Reading a nanobody interface on PTS sorbitol transporter subunit IIA

The surface this nanobody covers has an acidic helical patch, a largely nonpolar helical stretch, and a set of hydrophobic side chains on strands bordered by loops. It belongs to PTS sorbitol transporter subunit IIA from Actinomycetes. Nothing here is measured: all structures and outcomes come from computational prediction.

The target sequence is: MAVYYESTILRAGEEAPDMLDGGVVILYADPIPDALESVSVVHSPAGAPEREVRVGDVFRLGEEEVELIAVGDRAHENLKTLGHIVVYVNPEEGTQLLPGAVHGRGTVSLPSAGAKLSLSGQP

The starting nanobody is: EVQLVESGGGLVQAGGSLRLSCAASGFTFSGSIMGWYRQAPGKQRVVVASISPLGSTSYPDSVKGRFTISRDNAKNTVYLQMNSLKPEDTAVYYCAKISIESGLADHWGQGTQVTVSS

Structure prediction before any mutation:
Amino acid sequence: MAVYYESTILRAGEEAPDMLDGGVVILYADPIPDALESVSVVHSPAGAPEREVRVGDVFRLGEEEVELIAVGDRAHENLKTLGHIVVYVNPEEGTQLLPGAVHGRGTVSLPSAGAKLSLSGQP
Amino acid sequence: EVQLVESGGGLVQAGGSLRLSCAASGFTFSGSIMGWYRQAPGKQRVVVASISPLGSTSYPDSVKGRFTISRDNAKNTVYLQMNSLKPEDTAVYYCAKISIESGLADHWGQGTQVTVSS
Repeated sequence: MAVYYESTILRAGEEAPDMLDGGVVILYADPIPDALESVSVVHSPAGAPEREVRVGDVFRLGEEEVELIAVGDRAHENLKTLGHIVVYVNPEEGTQLLPGAVHGRGTVSLPSAGAKLSLSGQP
Repeated sequence: EVQLVESGGGLVQAGGSLRLSCAASGFTFSGSIMGWYRQAPGKQRVVVASISPLGSTSYPDSVKGRFTISRDNAKNTVYLQMNSLKPEDTAVYYCAKISIESGLADHWGQGTQVTVSS
């Protein structure tokens, strides 16, 4: 397992904790669209992802981990160009996989500003 | 199937008020970002209000202080209260579901006409 994407949380919209409680993590780097500000976790990537997002990778948000079980076909491009990815945590079976989303199994909670997030997996 | 149905448009005098409603079905309304857009004759469709699942709102400067978006999650309905209307507010108004994957509207209603006379 190697980290191929790392970022620092800058701020969270006032509704981001409620979205995370419902199993939805919305990540976006600045500049973020106004309509998404209140529901998103805004972050500052250390760099572009070193490789594409794959099933079996681990998303880490602070000290919580989510193993990816499905990857939408726009997820890596959006992450690379916008820092934007939507993580659905423990979705019900049959939930539609949207192009910019990933599905995963695990736990999430909102860490403090300055905390890290990362993606890791086999090289 | 996502369905969005606007109502409440009409003819109103400048300085007047209207309240638009949008009945939503076919998706989990309470977890969605909703918006109101308008399209004036010969112009592009533009956002005039958006509202997050728990009620955070955003408005462009052209309508801020005059327009208020709200939602009723129990009724699957989003509203636009338009006050101090001006002739330049004349447009077709559309309810939209805003995609969290793009920040853009991905579903629209058929629209409701608002005409503001001087």

Residues are numbered sequentially along each chain, without an antibody numbering scheme. At the start, the binder's CDR2 loop hydrogen bonds to target E14 and E15, while CDR3 reaches target I26, L36, H84 and Y88. Each variant is built on the current lead, the best design so far, and every replacement is in the binder.

Is I100L an upgrade? Yes, a predicted upgrade, and it becomes the current lead. In CDR3, leucine keeps isoleucine's contact with target I26 and its backbone hydrogen bond to target H84. It gives up target L36, while binder E101 gains packing against target Y88. Moving the side chain's branch away from the backbone may let the loop settle better.

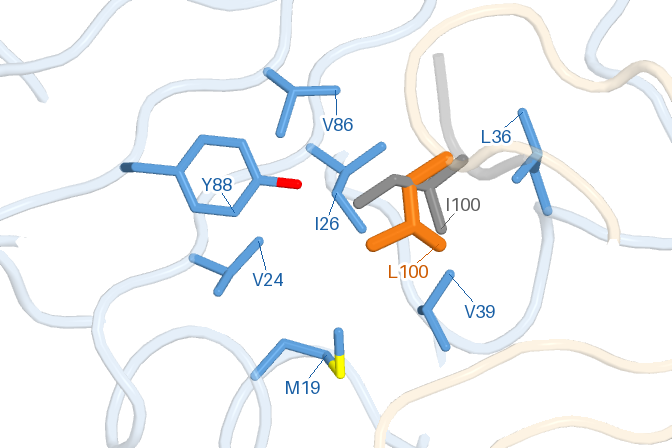
I100L, with the old side chain gray, the new one orange, and target residues including I26, L36 and Y88 blue. Throughout, dashed lines are the polar contacts of just the one model drawn; the description keeps to bonds found in a majority of the models.

How is A105G expected to bind relative to the current lead? Likely better, so it is carried forward. Neither residue makes steady target contact from this CDR3 position, and two contacts elsewhere disappear: binder I33 with target L36, and the packing of binder E101 against target Y88. The contacts do not explain the gain.

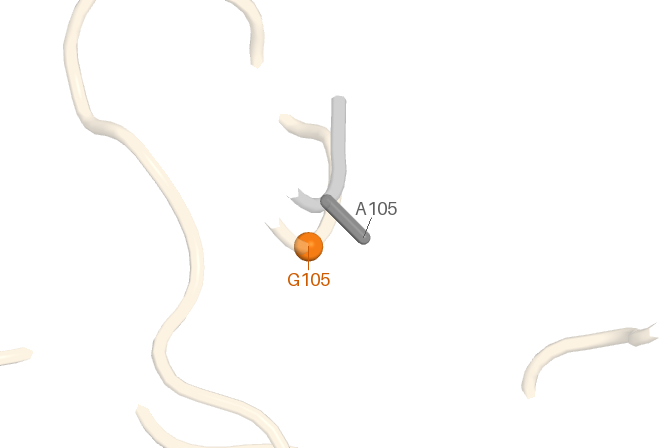
A105G, with no target residue close enough to draw.

Is S52A positive, negative or null for predicted affinity? Positive, most likely, and it joins the lead. This CDR2 serine hydrogen bonds to target E15, whereas alanine only grazes target E15, S38 and V39. However, binder I33 now rests against target V39, and binder S56 against target E14 and E15. A closer fit among the neighbors may outweigh the lost bond.

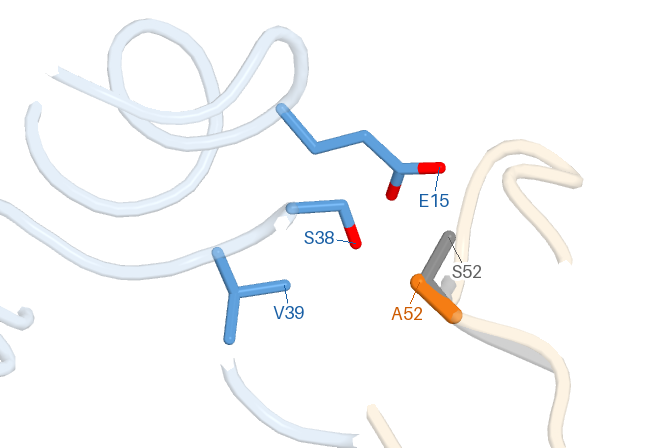
S52A beside target E15, S38 and V39.

Does L104E upgrade the lead? No, the prediction is more of a sidegrade, so leucine stays. Neither side chain holds a contact with the target, which may be why this CDR3 position tolerates a charge.

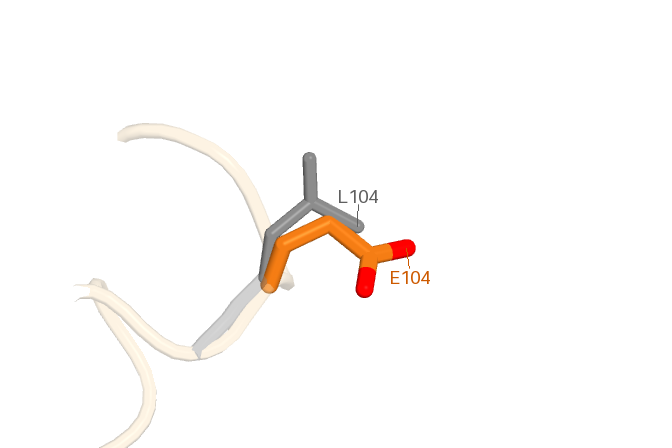
L104E, with no target residue near enough to show.

What is the expected outcome of S56Y+S102T? Binding is likely impaired, and the pair is dropped. In CDR2, tyrosine keeps the backbone bond to target E15 and adds contact with target S38, but loses serine's side-chain hydrogen bonds to target E14 and E15. In CDR3, threonine brushes target H84 but no longer L36. Binder S58 also loses contact with target D34. The missing hydrogen bonds are a plausible cause, though neither replacement is isolated.

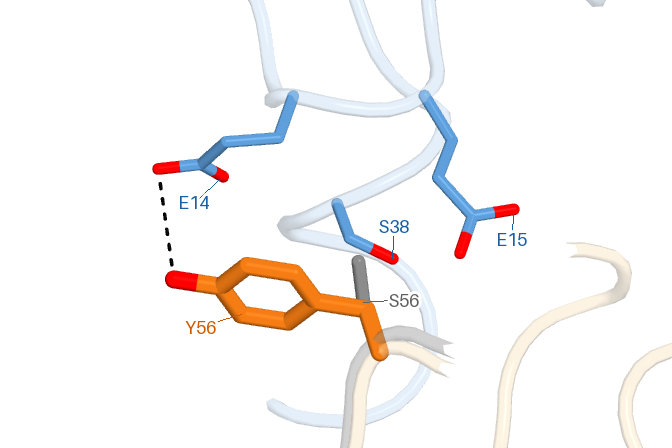
S56Y beside target E14, E15 and S38.

How does S56D rate for predicted affinity? Strongly negative, most likely, so serine stays. Aspartate keeps the backbone bond and reaches target S38, but it trades serine's side-chain hydrogen bonds for a negative charge close to target E14 and E15. Repulsion probably accounts for much of the loss.

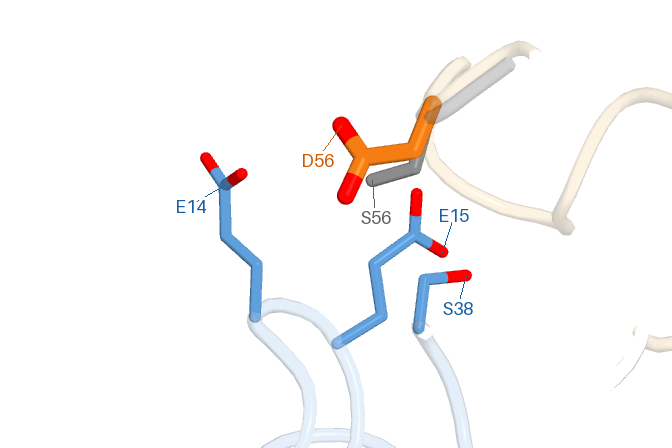
S56D beside target E14, E15 and S38.

Is G55D+S56Y an upgrade? No, a predicted downgrade, and neither is kept. CDR2 position 55 bonds to target E15 through its backbone with either residue. Tyrosine again forfeits serine's side-chain bonds to the target glutamates, and binder S58 again parts from target D34. Tyrosine is common to both weaker pairs, which makes it a suspect, but the effect of G55D alone is unknown.

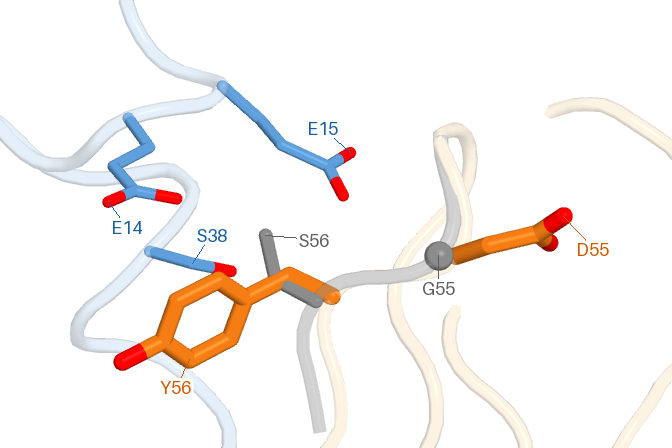
G55D+S56Y near target E14, E15 and S38.

How should S102G compare with the current lead? Modelled binding is greatly impaired, and serine is retained. Serine lightly touches target L36 and H84, glycine only H84, and binder S58 loses target D34. These small changes hardly explain so large a drop; glycine may make this part of CDR3 too flexible.

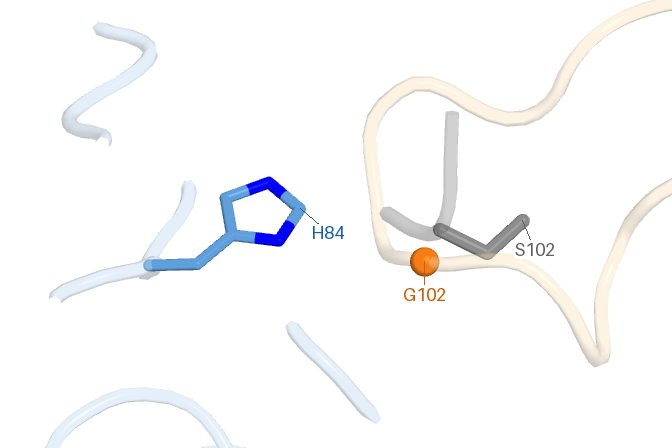
S102G beside target H84.

Is E101Q positive, negative or null for computed affinity? Negative, most likely, so the lead stands. In CDR3, glutamate lies against target V86, L98 and G100 and hydrogen bonds to target Y88. Glutamine stays against target G100, bonds to its backbone and gains a backbone bond to target H84, but loses the other three partners. Binder S58 also loses target D34. The charged carboxylate may be the better partner for the tyrosine hydroxyl.

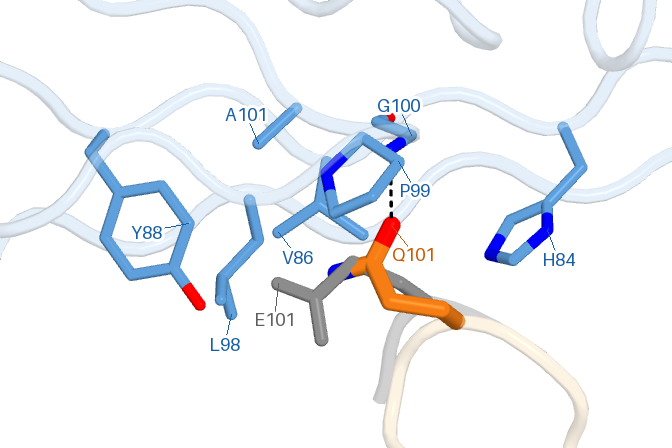
E101Q among target H84, V86, Y88, L98 and G100.

Would L100V be an upgrade? No, it is modelled as a downgrade and set aside. Valine keeps target I26 and H84 and picks up target V86, while binder E101 loses V86 and gains a backbone bond to H84. Like the starting isoleucine, valine branches right beside the backbone, a shape that seems to suit this position less well.

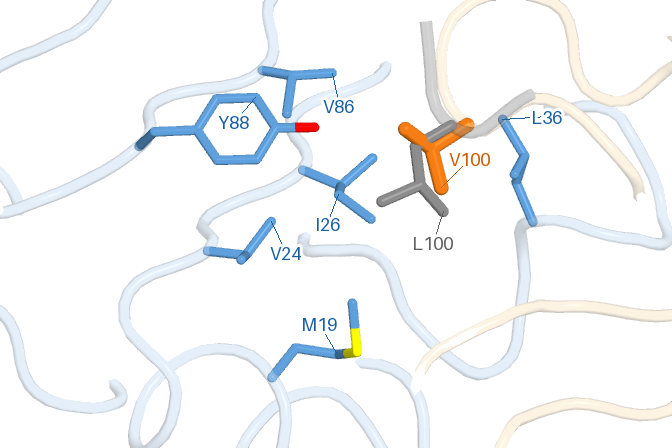
L100V among target I26, L36, V86 and Y88.

What is expected of E101N relative to the lead? Binding is likely much impaired, so glutamate stays. Asparagine makes only a backbone bond to target H84, losing the packing on target V86, L98 and G100 and the bond to Y88. Binder S58 loses target D34 too. One carbon shorter than glutamine, asparagine probably cannot reach across this site.

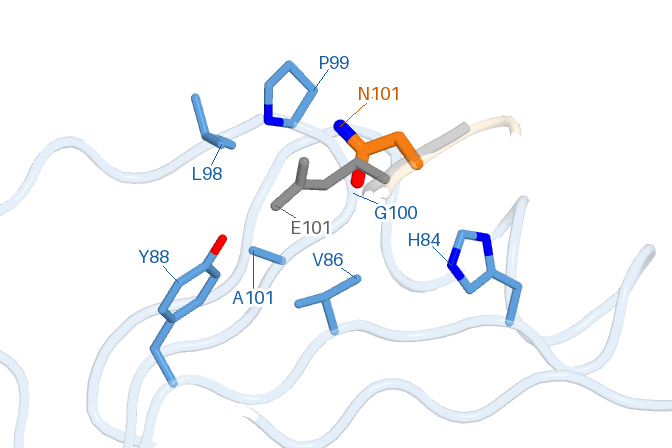
E101N among target H84, V86, Y88, L98 and G100.

How does L100Y rate for modelled affinity? Null, most likely, and leucine remains. Tyrosine preserves leucine's contacts and spreads onto target M19, V24 and V86. Meanwhile, binder I33 and S58 lose target V39 and D34 respectively, so gains and losses may cancel.

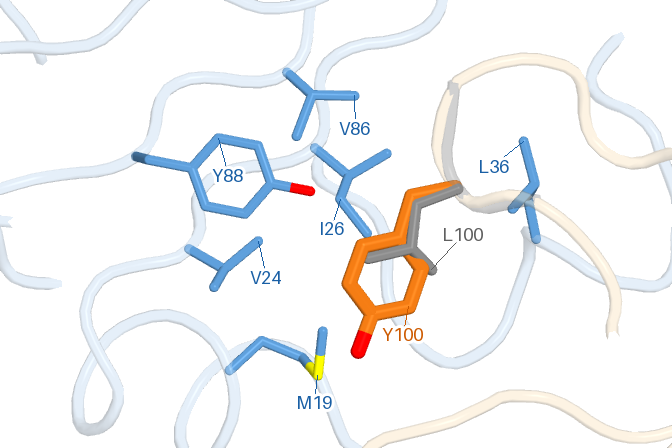
L100Y among target M19, V24, I26 and V86.

Is E101V an upgrade? No, a large predicted downgrade, and it is dropped. Valine still meets target L98 and G100 and adds a backbone bond to target H84, but loses target V86 and Y88. It appears too short for the site, and its side chain cannot hydrogen bond.

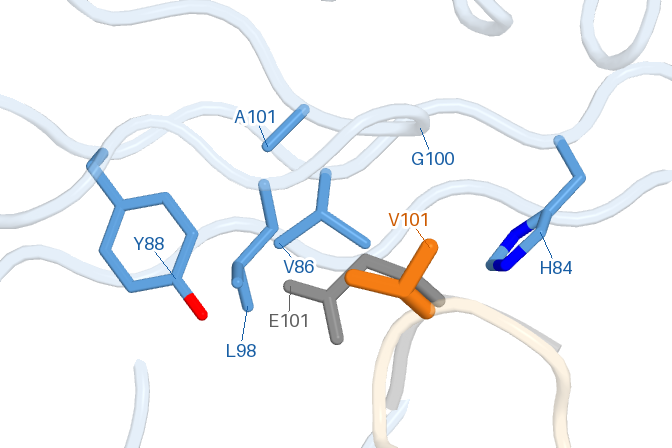
E101V among target V86, Y88, L98 and G100.

How is G31R+G103A expected to bind relative to the current lead? Likely better, and both replacements are carried forward. In CDR1, arginine skims target M19, G22 and V24, where glycine has no steady contact. In CDR3, a glycine that only grazes target A35 and L36 gives way to an alanine seated against target P33 and L36. A methyl group suits that nonpolar surface, but either replacement, or both, could supply the gain.

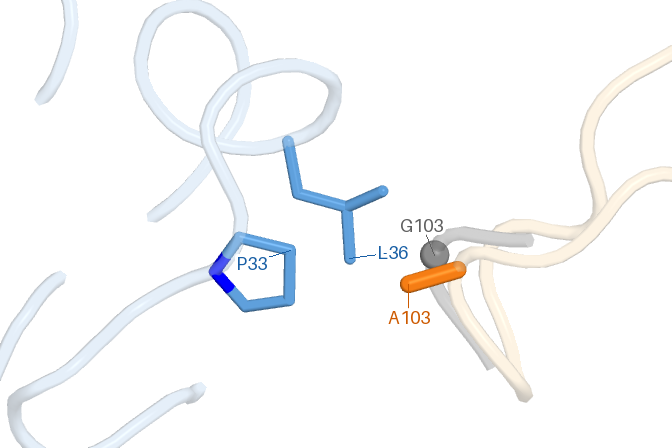
G103A beside target P33 and L36.

Is L100K positive, negative or null for predicted affinity? Null, most likely, leaving the lead unchanged. Lysine keeps target I26 and the backbone bond to target H84, and adds target M19 and V24. Its long hydrocarbon stem can probably stand in for leucine, though the extra contact again brings no clear benefit.

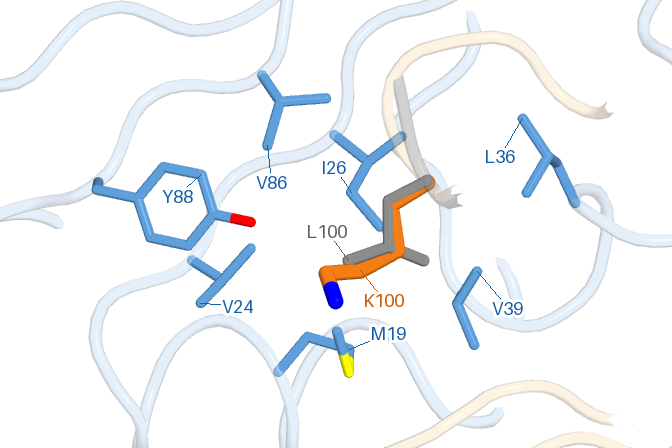
L100K among target M19, V24 and I26.

Does E101L upgrade the lead? No, it is a computed downgrade and is not kept. Leucine matches glutamate's packing in this lead, against target V86, L98, G100 and A101, and adds a backbone bond to target H84. It lacks the hydrogen bond to target Y88, which suggests that packing alone cannot replace that bond.

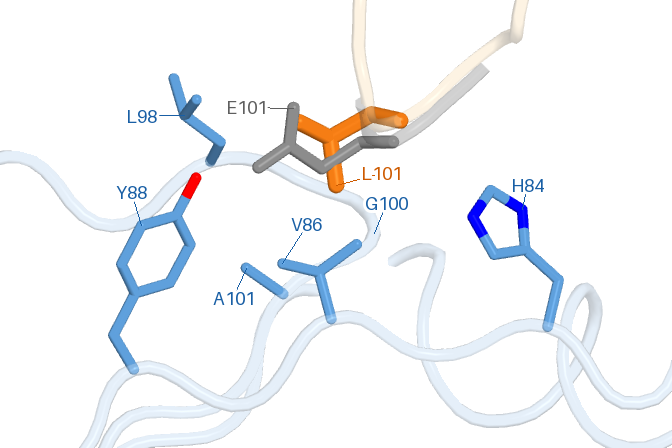
E101L among target V86, Y88, L98, G100 and A101.

The best design overall carries G31R+S52A+I100L+G103A+A105G. It is predicted to bind far better than the start, with a confidently modelled interface.

Its sequence is: EVQLVESGGGLVQAGGSLRLSCAASGFTFSRSIMGWYRQAPGKQRVVVASIAPLGSTSYPDSVKGRFTISRDNAKNTVYLQMNSLKPEDTAVYYCAKISLESALGDHWGQGTQVTVSS

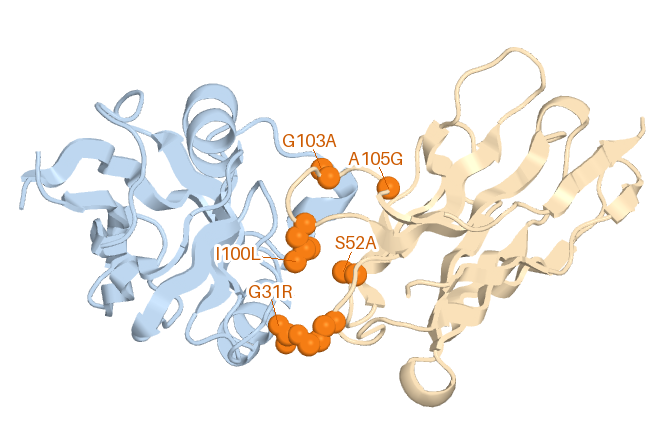
The whole final complex, with the target pale blue, the binder pale orange, and side chains that differ from the start as orange spheres.

At the target's acidic patch, the predictions favor backbone hydrogen bonds from binder L54, G55 and S56 to target E15, with a small, neutral hydrogen bond donor at 56 that serves both E14 and E15. Avoid negative charge at 56, and treat tyrosine there with caution. Nearby, alanine is preferred to serine at binder 52.

In CDR3, they favor leucine at binder 100 against target I26. Tyrosine and lysine do about as well, while isoleucine and valine, branched next to the backbone, do worse. Binder 101 is best as glutamate, which both packs and bonds to target Y88; the shorter asparagine and valine cost the most. Glycine is disfavored at binder 102 but preferred to alanine at 105.

On the nonpolar helical stretch, the favored design sets binder I33 against target L36 and V39, binder S50 against target A35, and the small binder A103 against target P33 and L36, with A103 supported only in combination with binder R31.